Side-chain changes in a minibinder against a Methanobrevibacter HEPN domain protein

The binder covers a mostly helical surface near the C-terminus of a HEPN domain protein from Methanobrevibacter, where a nonpolar patch of alanine and methionine lies among basic side chains. The 87-residue minibinder meets this surface with helices 1 and 3.

Target sequence: MKSDNFDWHEYYELANSFLNEEDIAKLRTGMGRYYYSSFLESRDFILENNIFLNPFNEKIMKSTSGRVHQETRFTFKNHPDLNRNNSGAKIAQSLNVLRKYRNMVDYDSKNPENIKHAYARCQMKSEKIFNLLDELN

Starting binder sequence: MTREEIEEFNDLLEELFELIDSLEKDVSDLNAGLNIGEIRGTYEAKASRYRTIVAKMRAVNPNPSAAQIEVIEYAKELLDRIRARTQ

Structure prediction before any mutation:
């Protein structure tokens, strides 16, 4: 179905277009886009499928609070419907790796020791999340 | 690739990430003048582990992506730096 809503996968594809970039600012930006595409797709998966642990979890997930980041990971880690093959735990772990890199490149002027490696790791973690979400559908 | 081969390749990538993390710590320790003897003593085991991981990865996926190649080459670079400092 075509939708007027922005497709978070477009952020992932933009980040992929930077894989051979030498510009540090573009690389830092792309690492953030790997995180946000993956996080927002994962959040929307929970919301669209009504996969809530309890009423408190549901309230946070439906909010605009920054707590949604942690609650998304917590839901994937712990919800039995998401962990048939540990898929949810793998998504949660991959989101945490991506969040750590996003924090580094958004808030610390010191670069990762090898930014090209960090970028490649982010691409692979983001790809893993999208693949696992597809398998859960 | 089959589903089994994809899962094997992804498991090997995780092993390689763990190895890279260990090698990055070794380089950091060497730069600080720490643990030189231990790092020297474990070099060959880590180099052998690298070669085993990469050989298995190539067996299941002969056409790795550019991102996957970057990770493989970075691990080799770290090993080379450790060898130069300890061997």
């Amino acid at each position: 179905m075509k939708s007027d809503n922005f497709d978070w996968h477009e952020y992932y594809e933009l980040a992929n277009s930077f894989l051979n970039e030498e510009d540090i600012a573009k690389l830092r930006t792309g690492m953030g886009r790997y995180y946000y595409s993956s996080f927002l797709e994962s959040r929307d998966f929970i919301l669209e499928n009504n996969i809530f642990l309890n009423p408190f979890n549901e309230k946070i997930m439906k909010s605009t609070s920054g707590r949604v980041h942690q609650e998304t990971r917590f839901t994937f880690k712990n919800h039995p419907d998401l962990n048939r093959n540990n898929s949810g735990a793998k998504i949660a772990q991959s989101l945490n790796v991506l969040r750590k890199y996003r924090n580094m490149v958004d808030y610390d002027s010191k670069n990762p020791e090898n930014i090209k490696h960090a970028y490649a790791r982010c691409q692979m973690k983001s790809e893993k999340i999208f693949n696992l979400l597809d398998e859960l559908n | 690739m089959t589903r089994e081969e994809i899962e094997e390749f992804n498991d090997l990538l995780e092993e390689l990430f763990e190895l890279i993390d260990s090698l990055e710590k070794d380089v950091s320790d060497l730069n600080a003048g720490l643990n030189i003897g231990e790092i020297r003593g474990t070099y060959e085991a880590k180099a052998s582990r690298y070669r085993t991981i990469v050989a298995k990865m190539r067996a299941v996926n002969p056409n790795p992506s550019a991102a996957q190649i970057e990770v493989i080459e970075y691990a080799k670079e770290l090993l080379d730096r450790i060898r130069a400092r300890t061997q």

All structures and binding outcomes here are computed, not measured. Each variant makes changes to the binder and is compared with its parent, the current lead, which at first is the starting design.

The first variant combines L13F, F17D and E70F. Binder L13 rests on target M124, F17 on target H117, R121, M124 and K125, and E70 on target K116 and A120. Predicted affinity is lower. No reliable pose emerges, though replacing a well-packed ring with a short acid plausibly contributes.

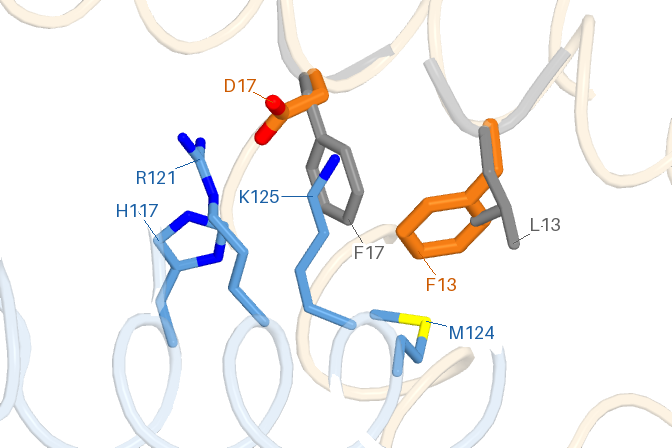
F17D and L13F on the earlier pose, with old side chains gray, new ones orange, and target H117, R121, M124 and K125 blue. Here and below, any dashes link polar atoms that lie close in one sampled model; some don't hold up in repeat predictions, and the text doesn't count them.

A67G and Q68V alter helix 3 residues that touch target A120 and M124, respectively. The pair is predicted to weaken binding. The binder's placement is uncertain; glycine and branched valine both favor helices less than the residues they replace, which may matter.

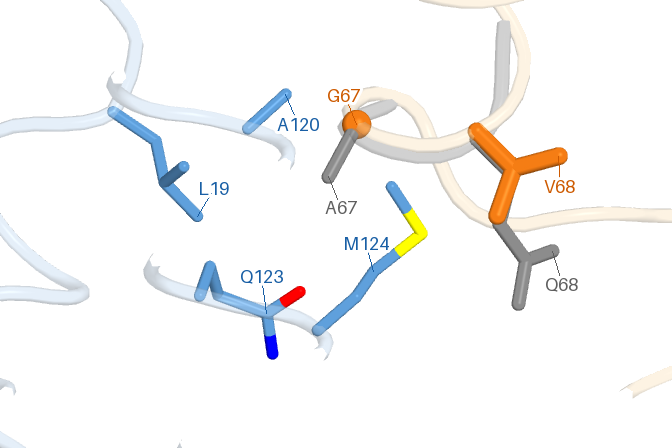
A67G and Q68V on the earlier pose, near target L19, A120, Q123 and M124.

I6R changes a residue with no persistent target contact, and A67V enlarges the methyl group lying on target A120. Predicted affinity is much higher, and this variant becomes the current lead. In a shifted pose, R6 forms salt bridges with target E13 and E127, while V67 packs against target L19, K116, Y119 and A120 and shares a backbone hydrogen bond with L19. Binder R3, E7 and N10 also gain contacts, while E14, F17 and I20 lose some. Charge pairing and wider packing may both help.

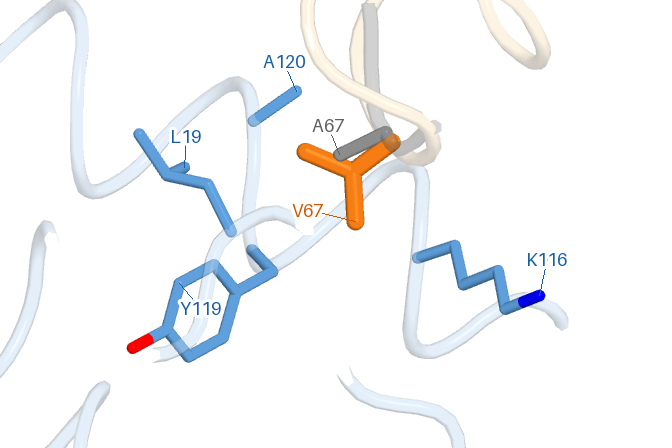
A67V near target L19, K116, Y119 and A120, with the old binder laid onto the new pose.

E7H replaces a helix 1 glutamate resting against target N131. The change is predicted to strengthen binding and is carried forward. H7 keeps that packing and adds a hydrogen bond to N131, a likely source of the gain.

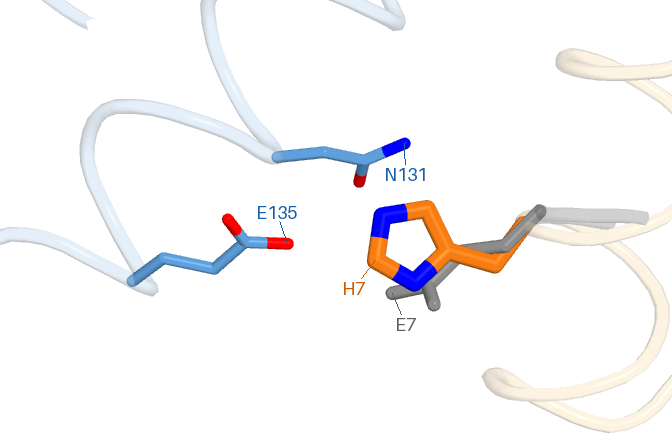
E7H beside target N131 and E135.

L13A shortens a leucine that contacts target M124. Predicted affinity rises, so A13 joins the current lead. The alanine only grazes M124, and the pose shifts: binder R3 moves from target D134 to E135, R6 exchanges target E127 for E135 and N131, and H7 loses its hydrogen bond to target N131. Less bulk may let helix 1 settle more favorably.

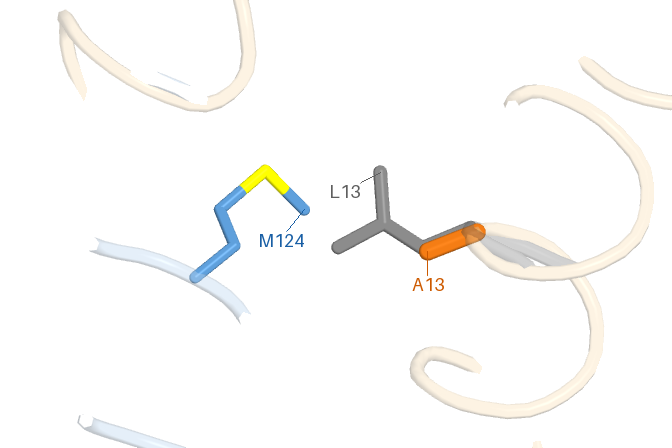
L13A near target M124, with the old binder laid onto the new pose.

Q68A trims another neighbor of target M124, this time on helix 3. Predicted affinity is essentially unchanged, and Q68 stays. Alanine hardly reaches the methionine, suggesting that this glutamine's packing contributes little.

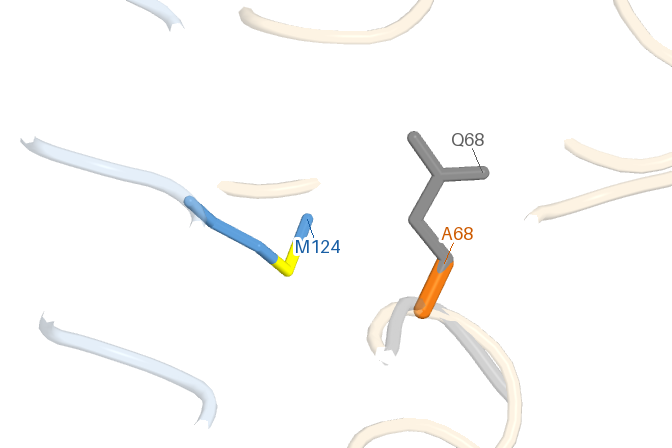
Q68A beside target M124.

D21Y replaces the aspartate that forms a salt bridge with target R121. It is predicted to weaken binding sharply. Tyrosine lies against R121 and hydrogen-bonds to it, but the pose shifts and binder R3 and R6 leave target E135. A neutral ring apparently cannot stand in for the charge pair.

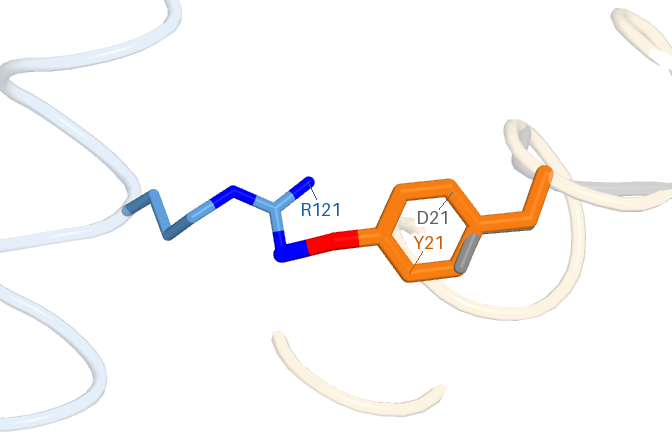
D21Y near target R121, with the old binder laid onto the new pose.

The next variant carries D21Q, V67L and E70M. Binder D21 pairs with target R121, V67 sits among target L19, A120, Q123 and M124, and E70 touches target A120. Predicted affinity is much lower. Without a dependable pose, lost charge at 21 and crowding at 67 remain only possible causes.

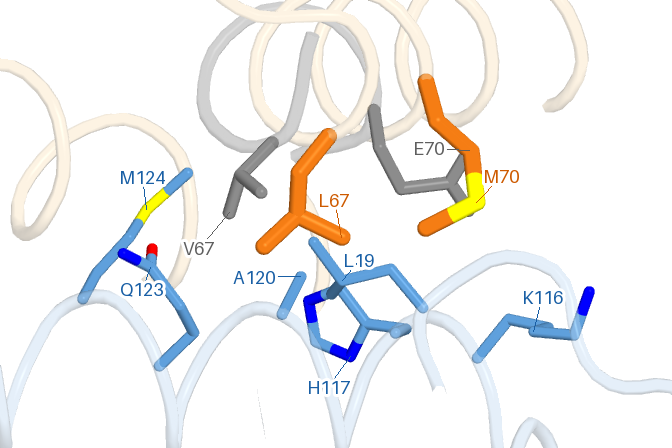
V67L and E70M near target L19, A120, Q123 and M124.

V71M and Y74L change helix 3 where the valine meets target H117 and M124 and the tyrosine meets target N114 and H117. Together they are predicted to weaken binding greatly. The complex cannot be modelled with confidence, but either new shape might fit poorly around H117.

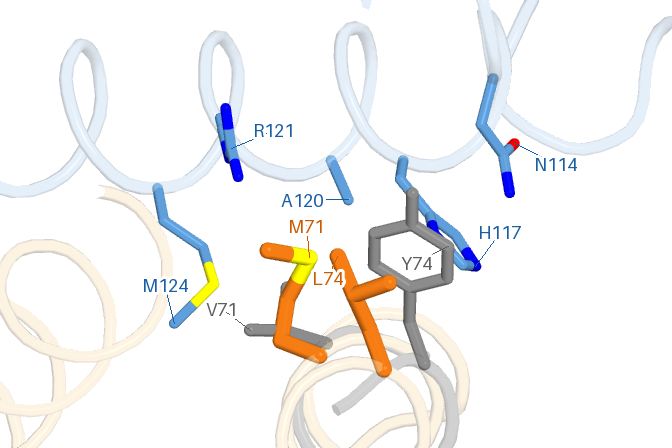
V71M and Y74L near target N114, H117 and M124.

E14R reverses a charge paired with target K125 and K128, while Y74P removes the ring on target N114 and H117. Predicted affinity falls steeply. No trustworthy pose results. Arginine could repel the lysines, and proline, which lacks a backbone amide hydrogen, could disrupt helix 3.

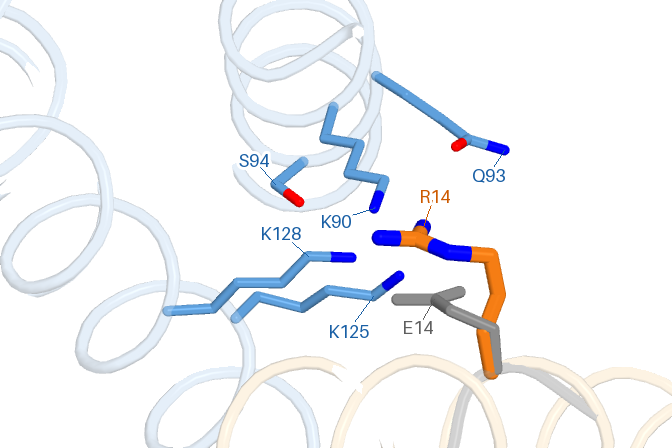
E14R on the earlier pose, near target K90, K125 and K128.

F17Q, D21A and V67S come together. In the current lead, F17 covers target R121, M124 and K125, D21 pairs with R121, and V67 occupies the patch around target A120. Binding is predicted to be far weaker. Q17 hydrogen-bonds to target R121 and S67 to target Q123, but A21 makes no lasting contact and binder E14 loses target K128. The new hydrogen bonds seem insufficient to repay the lost packing and salt bridges.

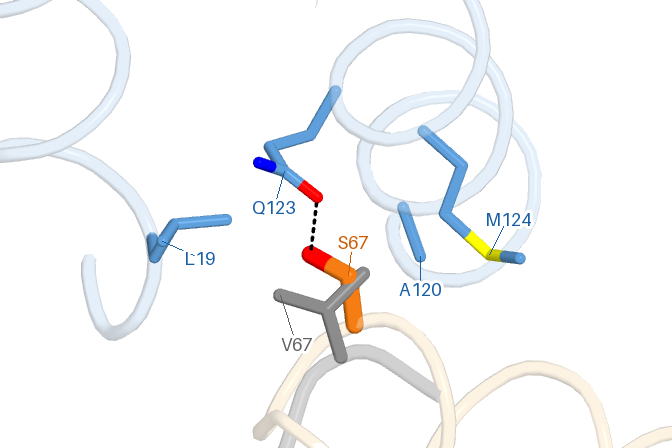
V67S among target L19, A120, Q123 and M124.

F17Y adds a hydroxyl to the ring lying across target R121, M124 and K125. This alone makes predicted affinity much lower. No clear pose is available to explain it, though the site may lack room or a hydrogen-bond partner for the hydroxyl.

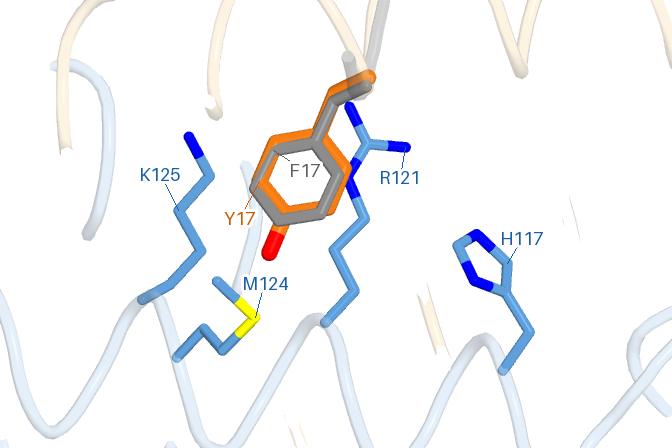
F17Y near target H117, R121, M124 and K125.

F17W enlarges the same ring, and I20V shortens a side chain touching target H117. The combination is predicted to weaken binding severely. Its contacts are uncertain. A tight space around binder position 17 would fit both this result and F17Y, although I20V may share responsibility.

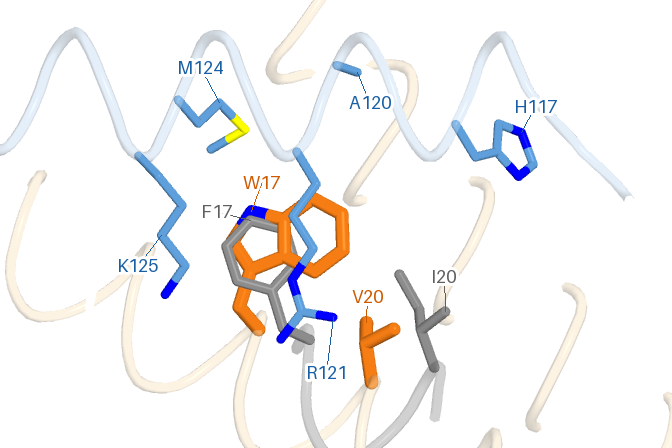
F17W and I20V near target H117, R121, M124 and K125.

R3K, E14Q and Q68R alter, respectively, a contact with target E135, the salt bridges to target K125 and K128, and a contact with target M124. Predicted affinity drops far below that of the current lead. In a shifted pose, K3 just brushes target D134, Q14 touches target M124 and hydrogen-bonds to K128, and R68 hydrogen-bonds to target Q123. Removing an acid and adding a base probably suits this basic surface poorly.

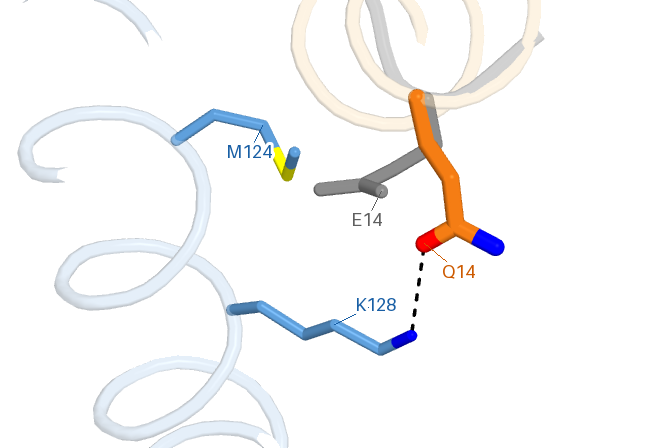
E14Q near target M124 and K128, with the old binder laid onto the new pose.

R6Y, I20H and V67H replace the arginine at target N131 and E135, the isoleucine on target H117, and the valine over the target's A120 patch. The result is a much lower predicted affinity. Hydrogen bonds form from Y6 to target E127 and N131, from H20 to target H117, and from H67 to target Q123. However, the salt bridge at position 6 disappears and binder N10, Q68 and V71 lose packing, which may outweigh these additions.

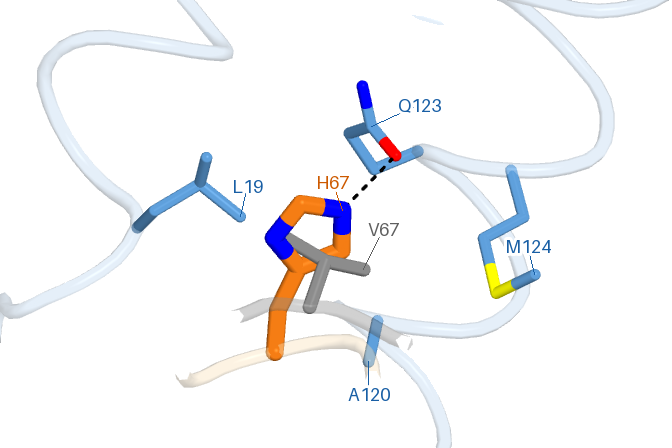
V67H among target L19, A120, Q123 and M124.

Another variant combines R3I, V67A and E70I. Binder R3 lies against target E135, V67 against target L19, A120, Q123 and M124, and E70 against A120. These changes are predicted to strengthen binding, and all enter the current lead. I3 scarcely reaches E135, A67 keeps the valine's partners except M124, and I70 packs against both L19 and A120. Binder V71 trades target H117 for A120. Isoleucine may cover this nonpolar patch better than glutamate, but its effect is not isolated.

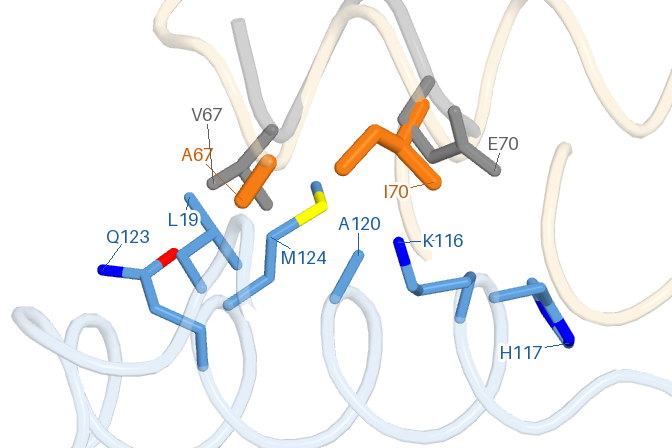
V67A and E70I near target L19, A120, Q123 and M124.

F17Q and D21V replace the ring on target R121, M124 and K125 and the acid paired with R121. Predicted affinity is lower. Q17 touches R121 and hydrogen-bonds to target H117, while V21 has no stable partner. Salt bridges from binder D11 to target K90 and from binder E14 to target K128 also vanish. Reduced packing and charge pairing probably both contribute.

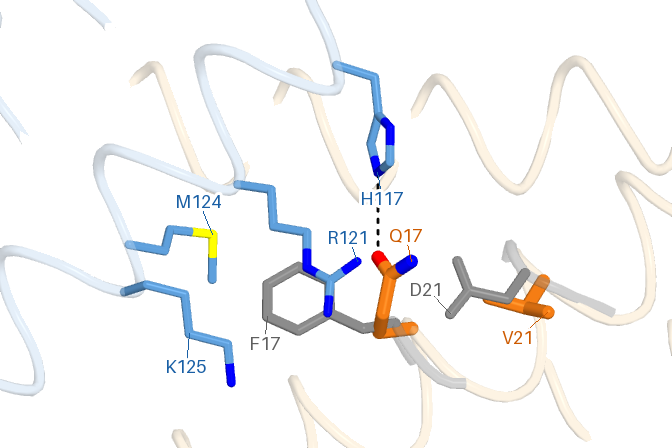
F17Q and D21V near target H117, R121, M124 and K125.

Y74L, now on its own, replaces the tyrosine spanning target H117 and the loop residue N114. It is predicted to weaken binding greatly. Leucine retains H117 but misses N114, suggesting that the reach or flat face of the ring matters.

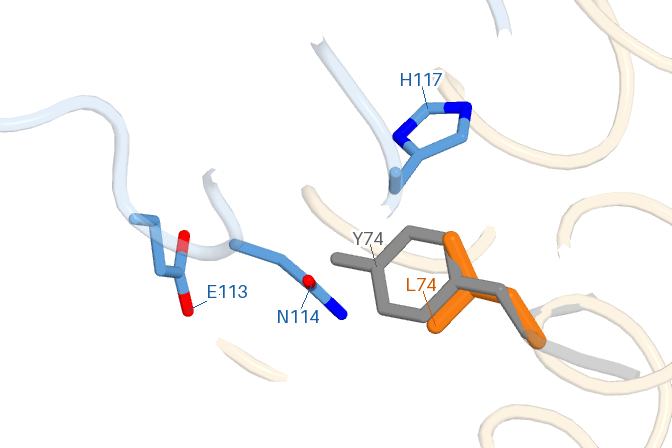
Y74L near target E113, N114 and H117.

The best design overall carries R3I, I6R, E7H, L13A and E70I, with position 67 back at alanine. Its predicted affinity is much higher than that of the start, and its interface is modelled with confidence.

Final binder sequence: MTIEERHEFNDLAEELFELIDSLEKDVSDLNAGLNIGEIRGTYEAKASRYRTIVAKMRAVNPNPSAAQIIVIEYAKELLDRIRARTQ

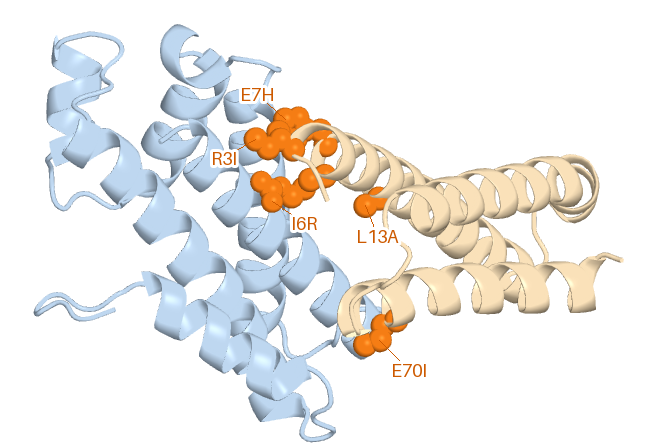
The final complex, with the target pale blue, the binder pale orange, and side chains that differ from the start as orange spheres.

On helix 1, the predictions favor phenylalanine at 17, lying on target M124 and the long side chains of R121 and K125, flanked by acids: D21 for target R121 and, on less direct evidence, E14 for target K125 and K128. They also favor a small alanine at 13 and histidine at 7. H7 and R6 both engage target E135, though the benefit of R6 is seen only alongside another change.

On helix 3, the predictions favor tyrosine at 74 against target N114 and H117. Combined changes point to nonpolar side chains over target L19, A120 and M124: alanine or valine at 67, isoleucine at 70 and valine at 71. Position 68 tolerates alanine. The predictions argue against enlarging the ring at 17 or making that position polar, shortening 74 to leucine, and giving up salt bridges or nonpolar packing merely to add hydrogen bonds.